Target, a type II toxin-antitoxin system RelE/ParE family toxin from Chloroflexota (possibly one domain of it): MDDWEIESSPEVDAFIVDNAGLSDELIDAIETLKLTEGLPDIGAMEVEPNLFYWLTAGHIVIYRRVAEKKRVRLISIKPDD

Starting binder, a nanobody (VHH), numbered sequentially along its chain: EVQLVESGGGLVQAGGFLRLSCELRGSTFIFYTMAWFRQAPGKEREFVAGMNWRGDTEEFVKGRFTISRDNAKSTVYLQMSSLKPEDTAIYFCARGGPNARFPSEGEYDYWGRGTQVTVSS

Backbone model:
């Protein structure tokens, strides 16, 4: 039986690597999506079906929730300016 | 489904070298701590080397074994040199959380089947 897991993309991976000194809190936050099944208690807005903008750890995390596969697909990460 | 697939094991003469590979499938790779453990017959499994998402490493067999990774291939490597018969074991790849402490087996949530390394004298 599959557990919820996070799928990334080359763009998101590059962001994490390029910002490694700032990314500890962000990675910890993103990991919690496995426990909340992509539905965090605060900060997330479903802007289209299964597409979320999530304000966390000083960033906007954009992701799709693919419940039938128990996956959170990270689309992009931007600083919260 | 999350899977860890080890390869590169085999029979090698003492003083030789091997490179083990471990591919993570079914999840992001870069967020996690990746580690190698080994278990010789009749012994407890022991930590060999680990690397976290920041690129920090720890190697139990200093000077002879080096851990590295290729993020594009979702693969972690163990470069083994100056091999000795006491290095003979099954080598396991494991995935742990972003903050997993390297030698702490309980902090790793997925394990490969292992690859046999045999070092002959």
């Amino acid at each position: 039986m599959d557990d919820w897991e996070i799928e990334s993309s080359p763009e998101v991976d590059a962001f994490i690597v390029d910002n490694a000194g700032l990314s500890d809190e962000l990675i910890d936050a993103i990991e919690t999506l496995k426990l909340t099944e992509g539905l965090p208690d605060i900060g997330a807005m479903e802007v289209e079906p299964n597409l979320f903008y999530w304000l966390t750890a000083g960033h906007i995390v954009i992701y799709r929730r693919v419940a039938e596969k128990k996956r959170v697909r990270l689309i992009s990460i931007k600083p919260d300016d | 489904e999350v899977q860890l697939v080890e390869s590169g094991g085999g029979l090698v003469q003492a003083g030789g070298f091997l490179r083990l590979s471990c591919e993570l499938r079914g999840s992001t790779f870069i967020f996690y701590t990746m580690a190698w453990f080994r278990q010789a017959p009749g012994k407890e499994r022991e930590f060999v080397a680990g690397m976290n998402w920041r690129g920090d490493t720890e190697e139990f067999v200093k000077g002879r074994f080096t851990i590295s990774r290729d993020n594009a291939k979702s693969t972690v490597y163990l470069q083994m040199s100056s091999l000795k018969p006491e290095d003979t074991a099954i080598y396991f790849c494991a995935r742990g959380g972003p903050n997993a402490r390297f030698p702490s087996e309980g902090e790793y949530d997925y394990w490969g089947r292992g690859t046999q390394v045999t070092v002959s004298s």

The site spans a strand of the target around E5 and I6 and a helical surface, where nonpolar I16, I27 and I30 lie among acidic D13, D24, D28 and E31. The nanobody meets it mainly with its three binding loops, CDR1, CDR2 and CDR3. All structures and binding changes here are computed, and none has been observed in an experiment.

Each variant is compared with the parent sequence, the best design up to that point. Substitutions are always in the binder.

## Variant 1: S27L

What does S27L, a larger and nonpolar side chain in CDR1, do to binding?

Prediction: The variant is predicted to bind more weakly. S27 rests against the target's E5, whereas with leucine no reliable pose emerges. A greasy side chain may be a poor neighbor for that carboxylate. The starting design remains the parent sequence.

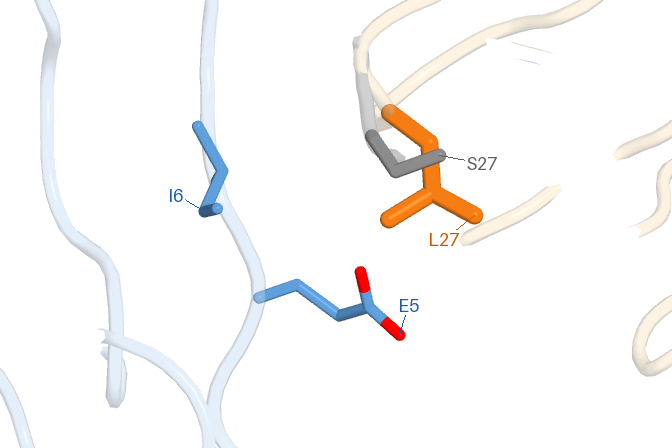
S27L near target E5 and I6, with the old side chain gray, the new one orange and target residues blue, as in all the close-ups. Only one of the repeated predictions is pictured each time, with dashes for its possible hydrogen bonds; only those that persist from model to model count as bonds in the text.

## Variant 2: R54G

How does the complex respond when R54G removes a CDR2 side chain?

Prediction: R54G is predicted to destabilize the complex greatly. R54 forms a salt bridge with the target's D24, which glycine cannot do, and the variant's placement becomes uncertain. The charge pair probably anchors CDR2, and glycine may also loosen the loop. R54 stays.

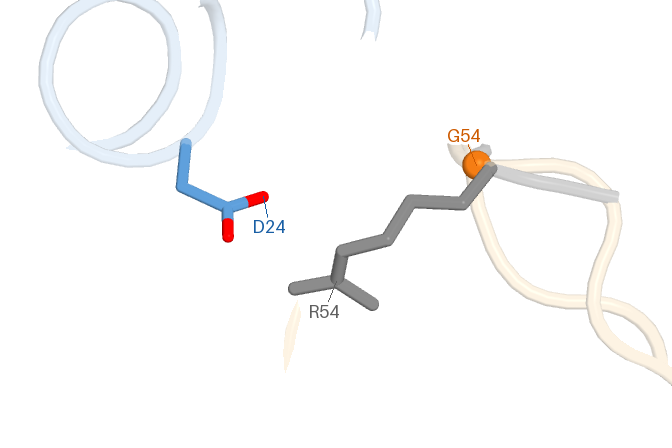
R54G beside target D24, with the variant laid onto the parent's pose.

## Variant 3: W53L

What follows when W53L trades an aromatic CDR2 side chain for a smaller, branched one?

Prediction: The variant is predicted to bind far more tightly. W53 lies against the target's A20, S23, D24 and I27. Leucine keeps I27, reaches L22 and makes a backbone hydrogen bond to N19. In CDR1, T28 gains contact with target E7 and a hydrogen bond to S8, while F31 exchanges target L74 for E31.

The compact side chain seems to suit the nonpolar patch and let both loops settle differently. W53L enters the parent sequence.

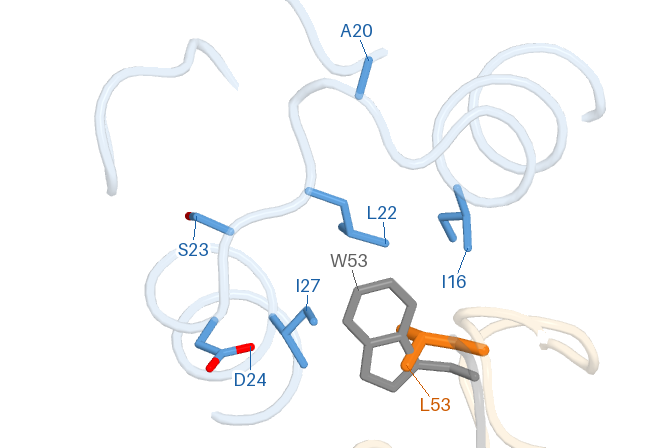
W53L among target I16, A20, L22, S23, D24 and I27.

## Variant 4: S27R and Y32F

How does CDR1 fare with S27R and Y32F together?

Prediction: The pair is far inferior by the score. In the parent, S27 touches target E5 and Y32 hydrogen-bonds to target E31; the variant has no dependable pose. Phenylalanine lacks the hydroxyl for that bond, and arginine, though opposite in charge to E5, may be too bulky. Either could be responsible, and neither is kept.

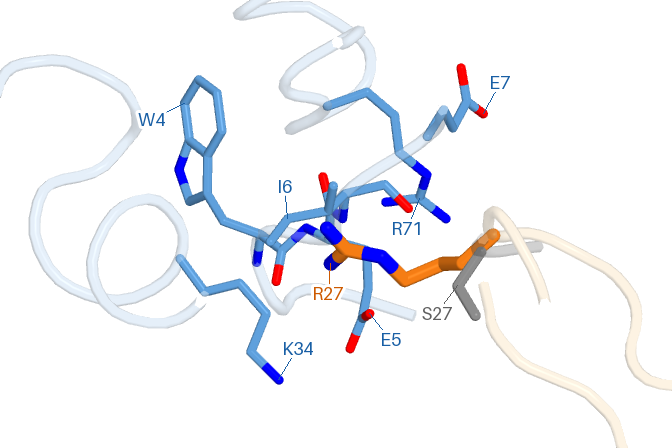
S27R near target E5, I6, E7 and R71, with the variant laid onto the parent's pose.

## Variant 5: G26E

What is the effect of G26E, which adds an acidic side chain at the start of CDR1?

Prediction: G26E is predicted to impair binding. The backbone of G26 hydrogen-bonds to target R71, but glutamate finds no steady partner, even with that arginine nearby. V2 and S27 lose target E5, and T28 loses its backbone pairing with target I6, although it gains a bond to the S8 backbone and F31 adds contacts. Glycine may allow a loop shape that other residues resist, and it is retained.

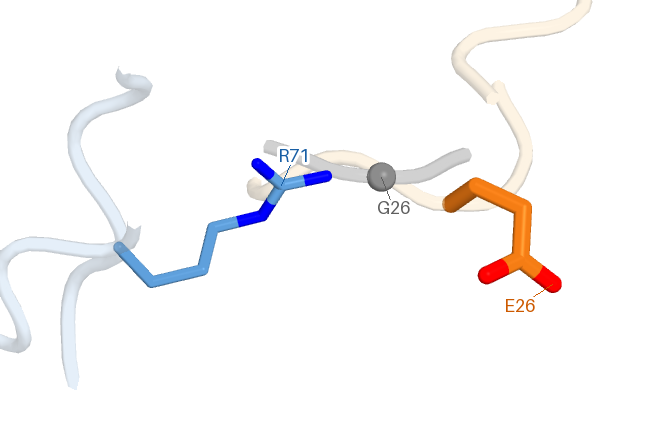
G26E beside target R71.

## Variant 6: I30V and R95Y

What happens when I30V in CDR1 accompanies R95Y in CDR3?

Prediction: Together they are predicted to destabilize the complex severely. The binder's I30 sits on target D13 and I16, and R95 forms a salt bridge with target E5, despite lying near the like charge of K34. The variant cannot be placed with confidence. Losing the bridge is a plausible cause, but this pair cannot separate the two effects. The parent sequence stands.

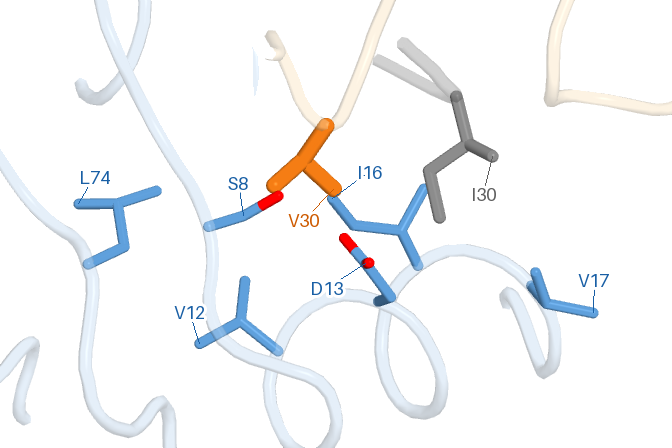
I30V near target D13, I16 and V17, with the variant laid onto the parent's pose.

## Variant 7: I30M

How does I30M, a longer and more flexible nonpolar residue in CDR1, compare?

Prediction: Much weaker binding is predicted. Isoleucine's packing on target D13 and I16 gives way to an unresolved pose. Since methionine is also hydrophobic, shape may be what counts, with a side chain branched near the backbone fitting this helix better. I30M is dropped.

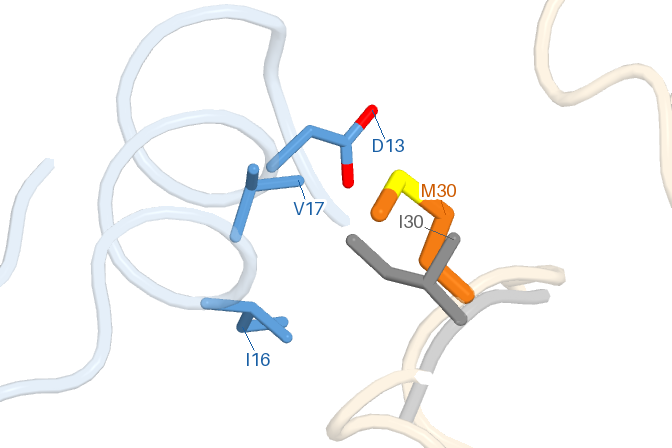
I30M near target D13, I16 and V17.

## Variant 8: T28N and F31S

What do T28N and F31S, both in CDR1, do in combination?

Prediction: They are predicted to impair binding greatly. T28 pairs backbone to backbone with target I6, touches I6 and E7, and hydrogen-bonds to S8. F31 covers target I16, I27, I30 and E31. No trustworthy pose remains for the variant. Serine cannot fill the ring's hydrophobic space, and asparagine generally favors strand geometry less than threonine, so either may contribute. Both are discarded.

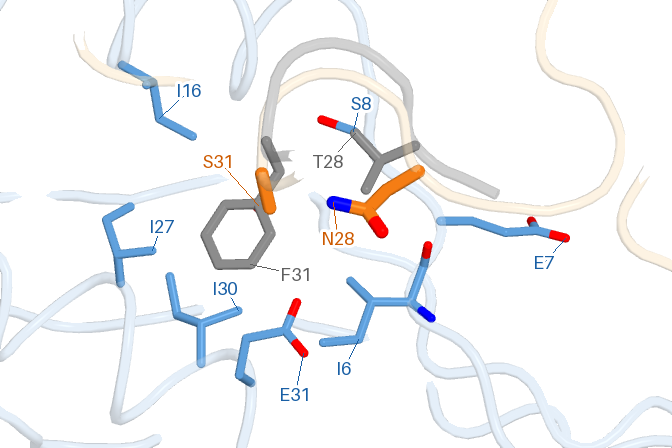
T28N and F31S with target I6, E7, S8, I16, I27, I30 and E31.

## Variant 9: N99R

What comes of N99R, which puts a long, positive side chain in CDR3?

Prediction: N99R is predicted to stabilize the complex. Asparagine offers a hydrogen bond to target D28. Arginine forms salt bridges with both D24 and D28 and also lies against D24. These aspartates are one helical turn apart, and arginine's reach and charge appear well matched to them. The parent sequence now carries W53L and N99R.

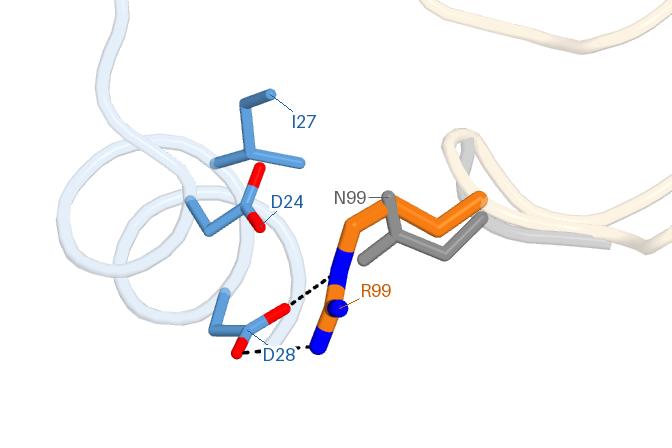
N99R with target D24, I27 and D28.

## Variant 10: S27G and I30F

How does CDR1 respond to shrinking one residue with S27G and enlarging another with I30F?

Prediction: By the score, this variant is far inferior. Glycine only grazes target E5, where serine rested. Phenylalanine keeps target D13 and I16 and adds V17, but T28 stops packing on target I6 and E7, and a different hydrogen bond replaces its backbone pairing with I6. Either substitution could be pulling CDR1 off the strand. The parent sequence is unchanged.

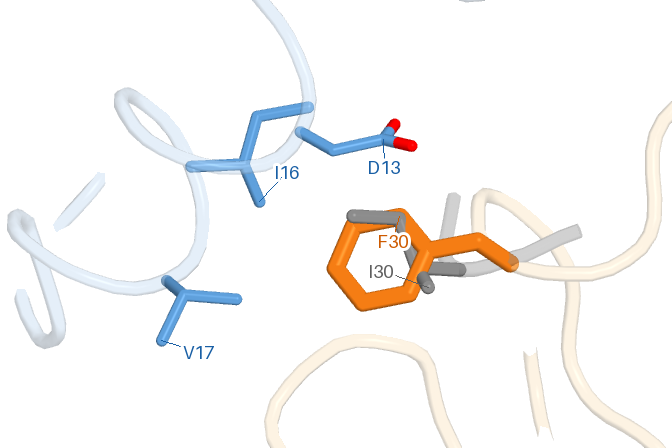
I30F against target D13, I16 and V17.

## Variant 11: S27W and Y110L

What results from S27W in CDR1 together with Y110L in CDR3?

Prediction: The variant is predicted to bind much more weakly. Position 27 leaves target E5 as tryptophan spreads over E7, S8, S9 and R73. Y110 only brushes target D3 and E5, and leucine holds no steady contact.

Despite some gains elsewhere, G26 loses its bond to target R71, T28 its pairing with I6, and F31 its contact with I16. The large ring may displace CDR1, though Y110L could share the blame. Neither is carried forward.

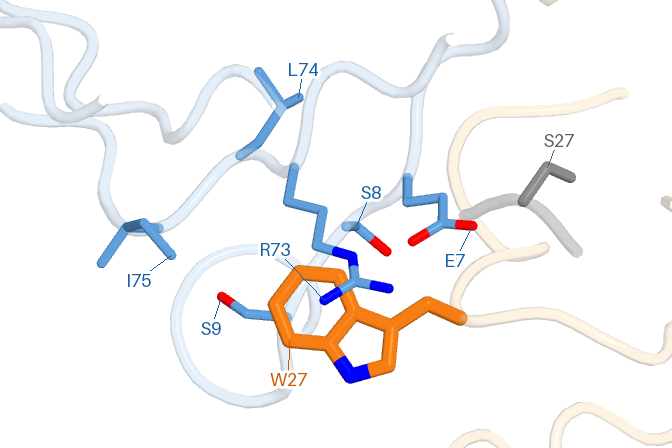
S27W with target E7, S8, S9 and R73, the parent binder laid onto the variant's pose.

## Variant 12: G26I

What does G26I, a branched nonpolar residue at the start of CDR1, change?

Prediction: A large loss of complex stability is predicted. The backbone bond to target R71 disappears, and isoleucine scarcely reaches E7 and R71. S27 loses target E5, while T28 loses both packing and backbone pairing with I6. Acidic and nonpolar replacements thus disrupt the same pairing, which suggests that the loop needs glycine's small size or backbone freedom. G26 stays.

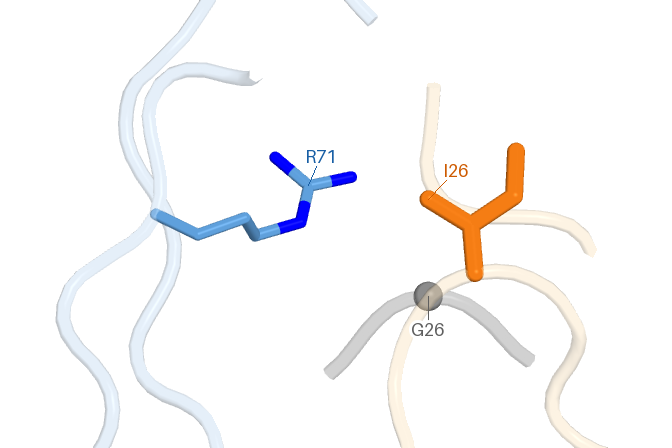
G26I beside target R71.

## Variant 13: P98V

How does P98V, which opens a proline ring in CDR3, affect the complex?

Prediction: P98V is predicted to impair binding sharply. Valine touches the same target residues as proline, I27 and E31, so local contacts do not explain the result. The losses are in CDR2, where L53 parts from target I16, N19 and L22. Proline's rigidity may help hold the loops in position, and it is kept.

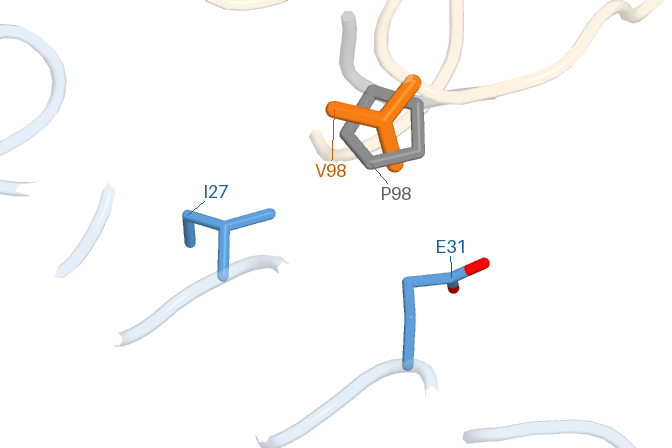
P98V against target I27 and E31.

## Variant 14: L53Y

What happens when L53Y places an aromatic ring with a hydroxyl in CDR2?

Prediction: The variant is far inferior by the score. In the parent, L53 contacts target I16, L22 and I27 and bonds to N19 through the backbone. Tyrosine keeps only I27 and adds a hydrogen bond to D24. R54 also loses target N19, and F31 moves from target E31 back to L74. The arrangement resembles that with tryptophan, suggesting that large rings fit poorly here. Leucine remains.

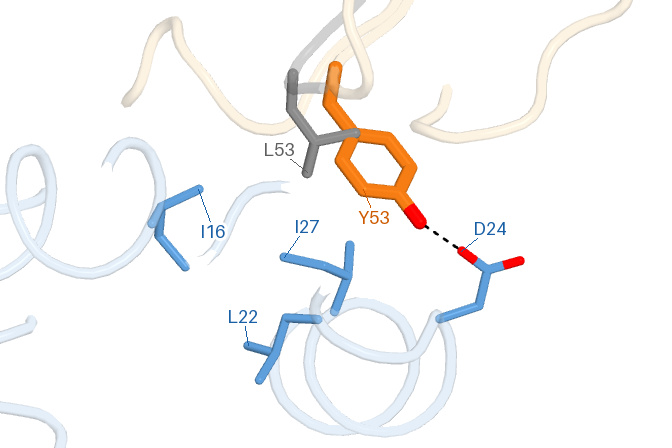
L53Y among target I16, L22, D24 and I27.

## Variant 15: R95N

How does the binder fare with R95N, a shorter, neutral polar residue in CDR3?

Prediction: Binding is predicted to be far weaker. Asparagine cannot reproduce arginine's salt bridge with target E5, and no convincing pose is found. Any relief of repulsion from target K34 appears too small to compensate. The parent sequence keeps R95.

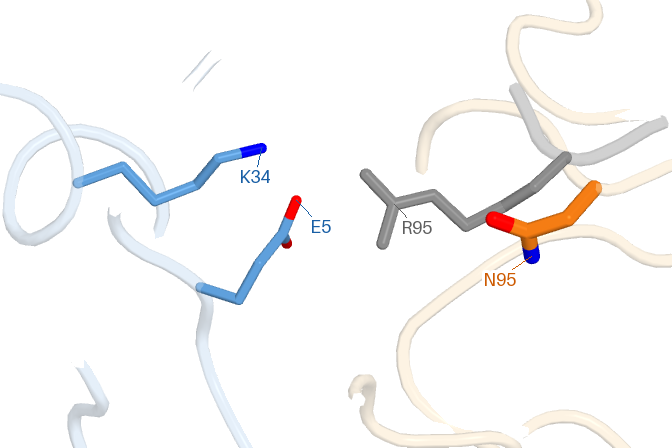
R95N near target E5 and K34.

## Variant 16: I30V and Y110H

What is the joint effect of I30V in CDR1 and Y110H in CDR3?

Prediction: The pair is predicted to improve binding. Valine keeps isoleucine's contacts with target D13 and I16 and adds V17. Histidine only skims target E5, much as tyrosine skims D3 and E5. S27 loses its contact with E5, and R54 no longer packs on target N19.

The shorter branched residue may sit closer to the helix, but neither substitution is tested alone, so the credit cannot be assigned. The result does point toward R95Y as the likelier problem in variant 6. Both substitutions join the parent sequence.

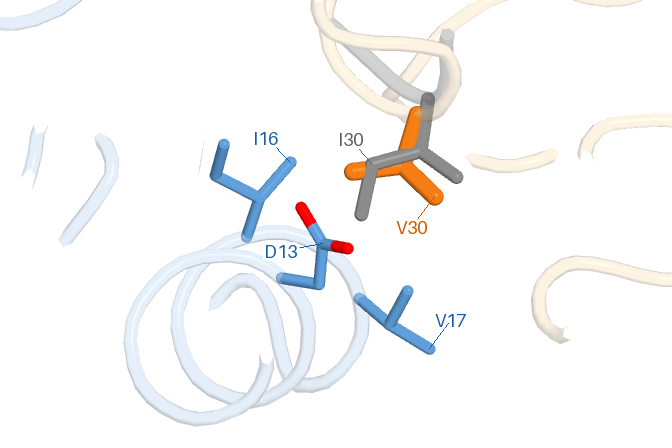
I30V against target D13, I16 and V17.

## Variant 17: R95L

What does R95L, a nonpolar residue in CDR3, do to the complex?

Prediction: R95L is predicted to destabilize it greatly. Leucine offers no charge to pair with target E5, and the binder's position is again uncertain. Every variant that replaces R95 behaves this way, which supports a role for the salt bridge despite nearby target K34. R95L is set aside.

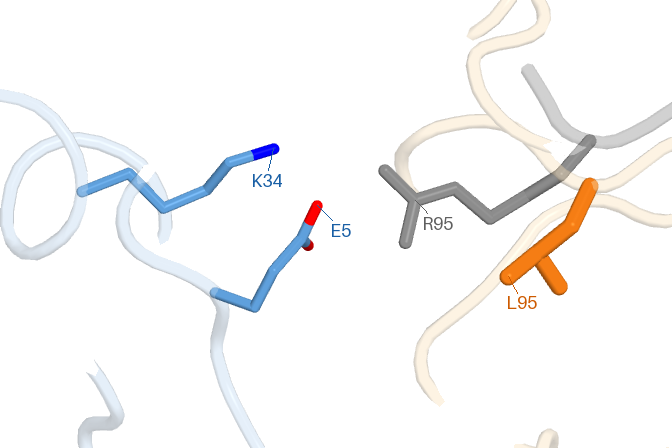
R95L near target E5 and K34.

## What the predictions favor

The best design overall is variant 16, carrying I30V, W53L, N99R and Y110H. It is far superior to the starting design by the score, and its modelled interface is confident.

Final sequence: EVQLVESGGGLVQAGGFLRLSCELRGSTFVFYTMAWFRQAPGKEREFVAGMNLRGDTEEFVKGRFTISRDNAKSTVYLQMSSLKPEDTAIYFCARGGPRARFPSEGEYDHWGRGTQVTVSS

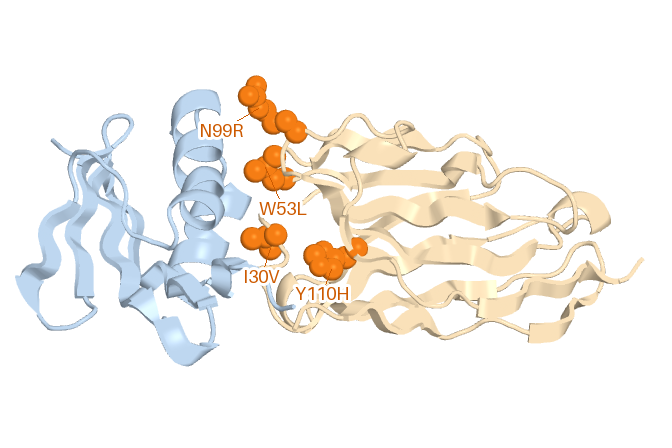
The final complex, with the target pale blue, the binder pale orange and side chains that differ from the start as orange spheres.

The predictions favor arginines facing the target's acidic residues: R95 at E5, R54 at D24, and R99 spanning D24 and D28. On the nonpolar helical surface, they favor compact leucine at binder position 53, a small branched residue such as valine at 30, and rigid proline at 98. F31 covers the target's I16, I27 and I30, and Y32 hydrogen-bonds to its E31 and K34, although neither binder residue is tested alone. Along the strand, the preferred CDR1 keeps G26 bonded to target R71, serine at 27, and T28 paired with target I6.

The changes to avoid are removing the charge at 54 or 95, replacing G26 or P98, putting an aromatic ring at 53, and adding bulk at 27 or length at 30. New contacts are a poor trade in these models when they come with the loss of CDR1's backbone pairing to the target's strand.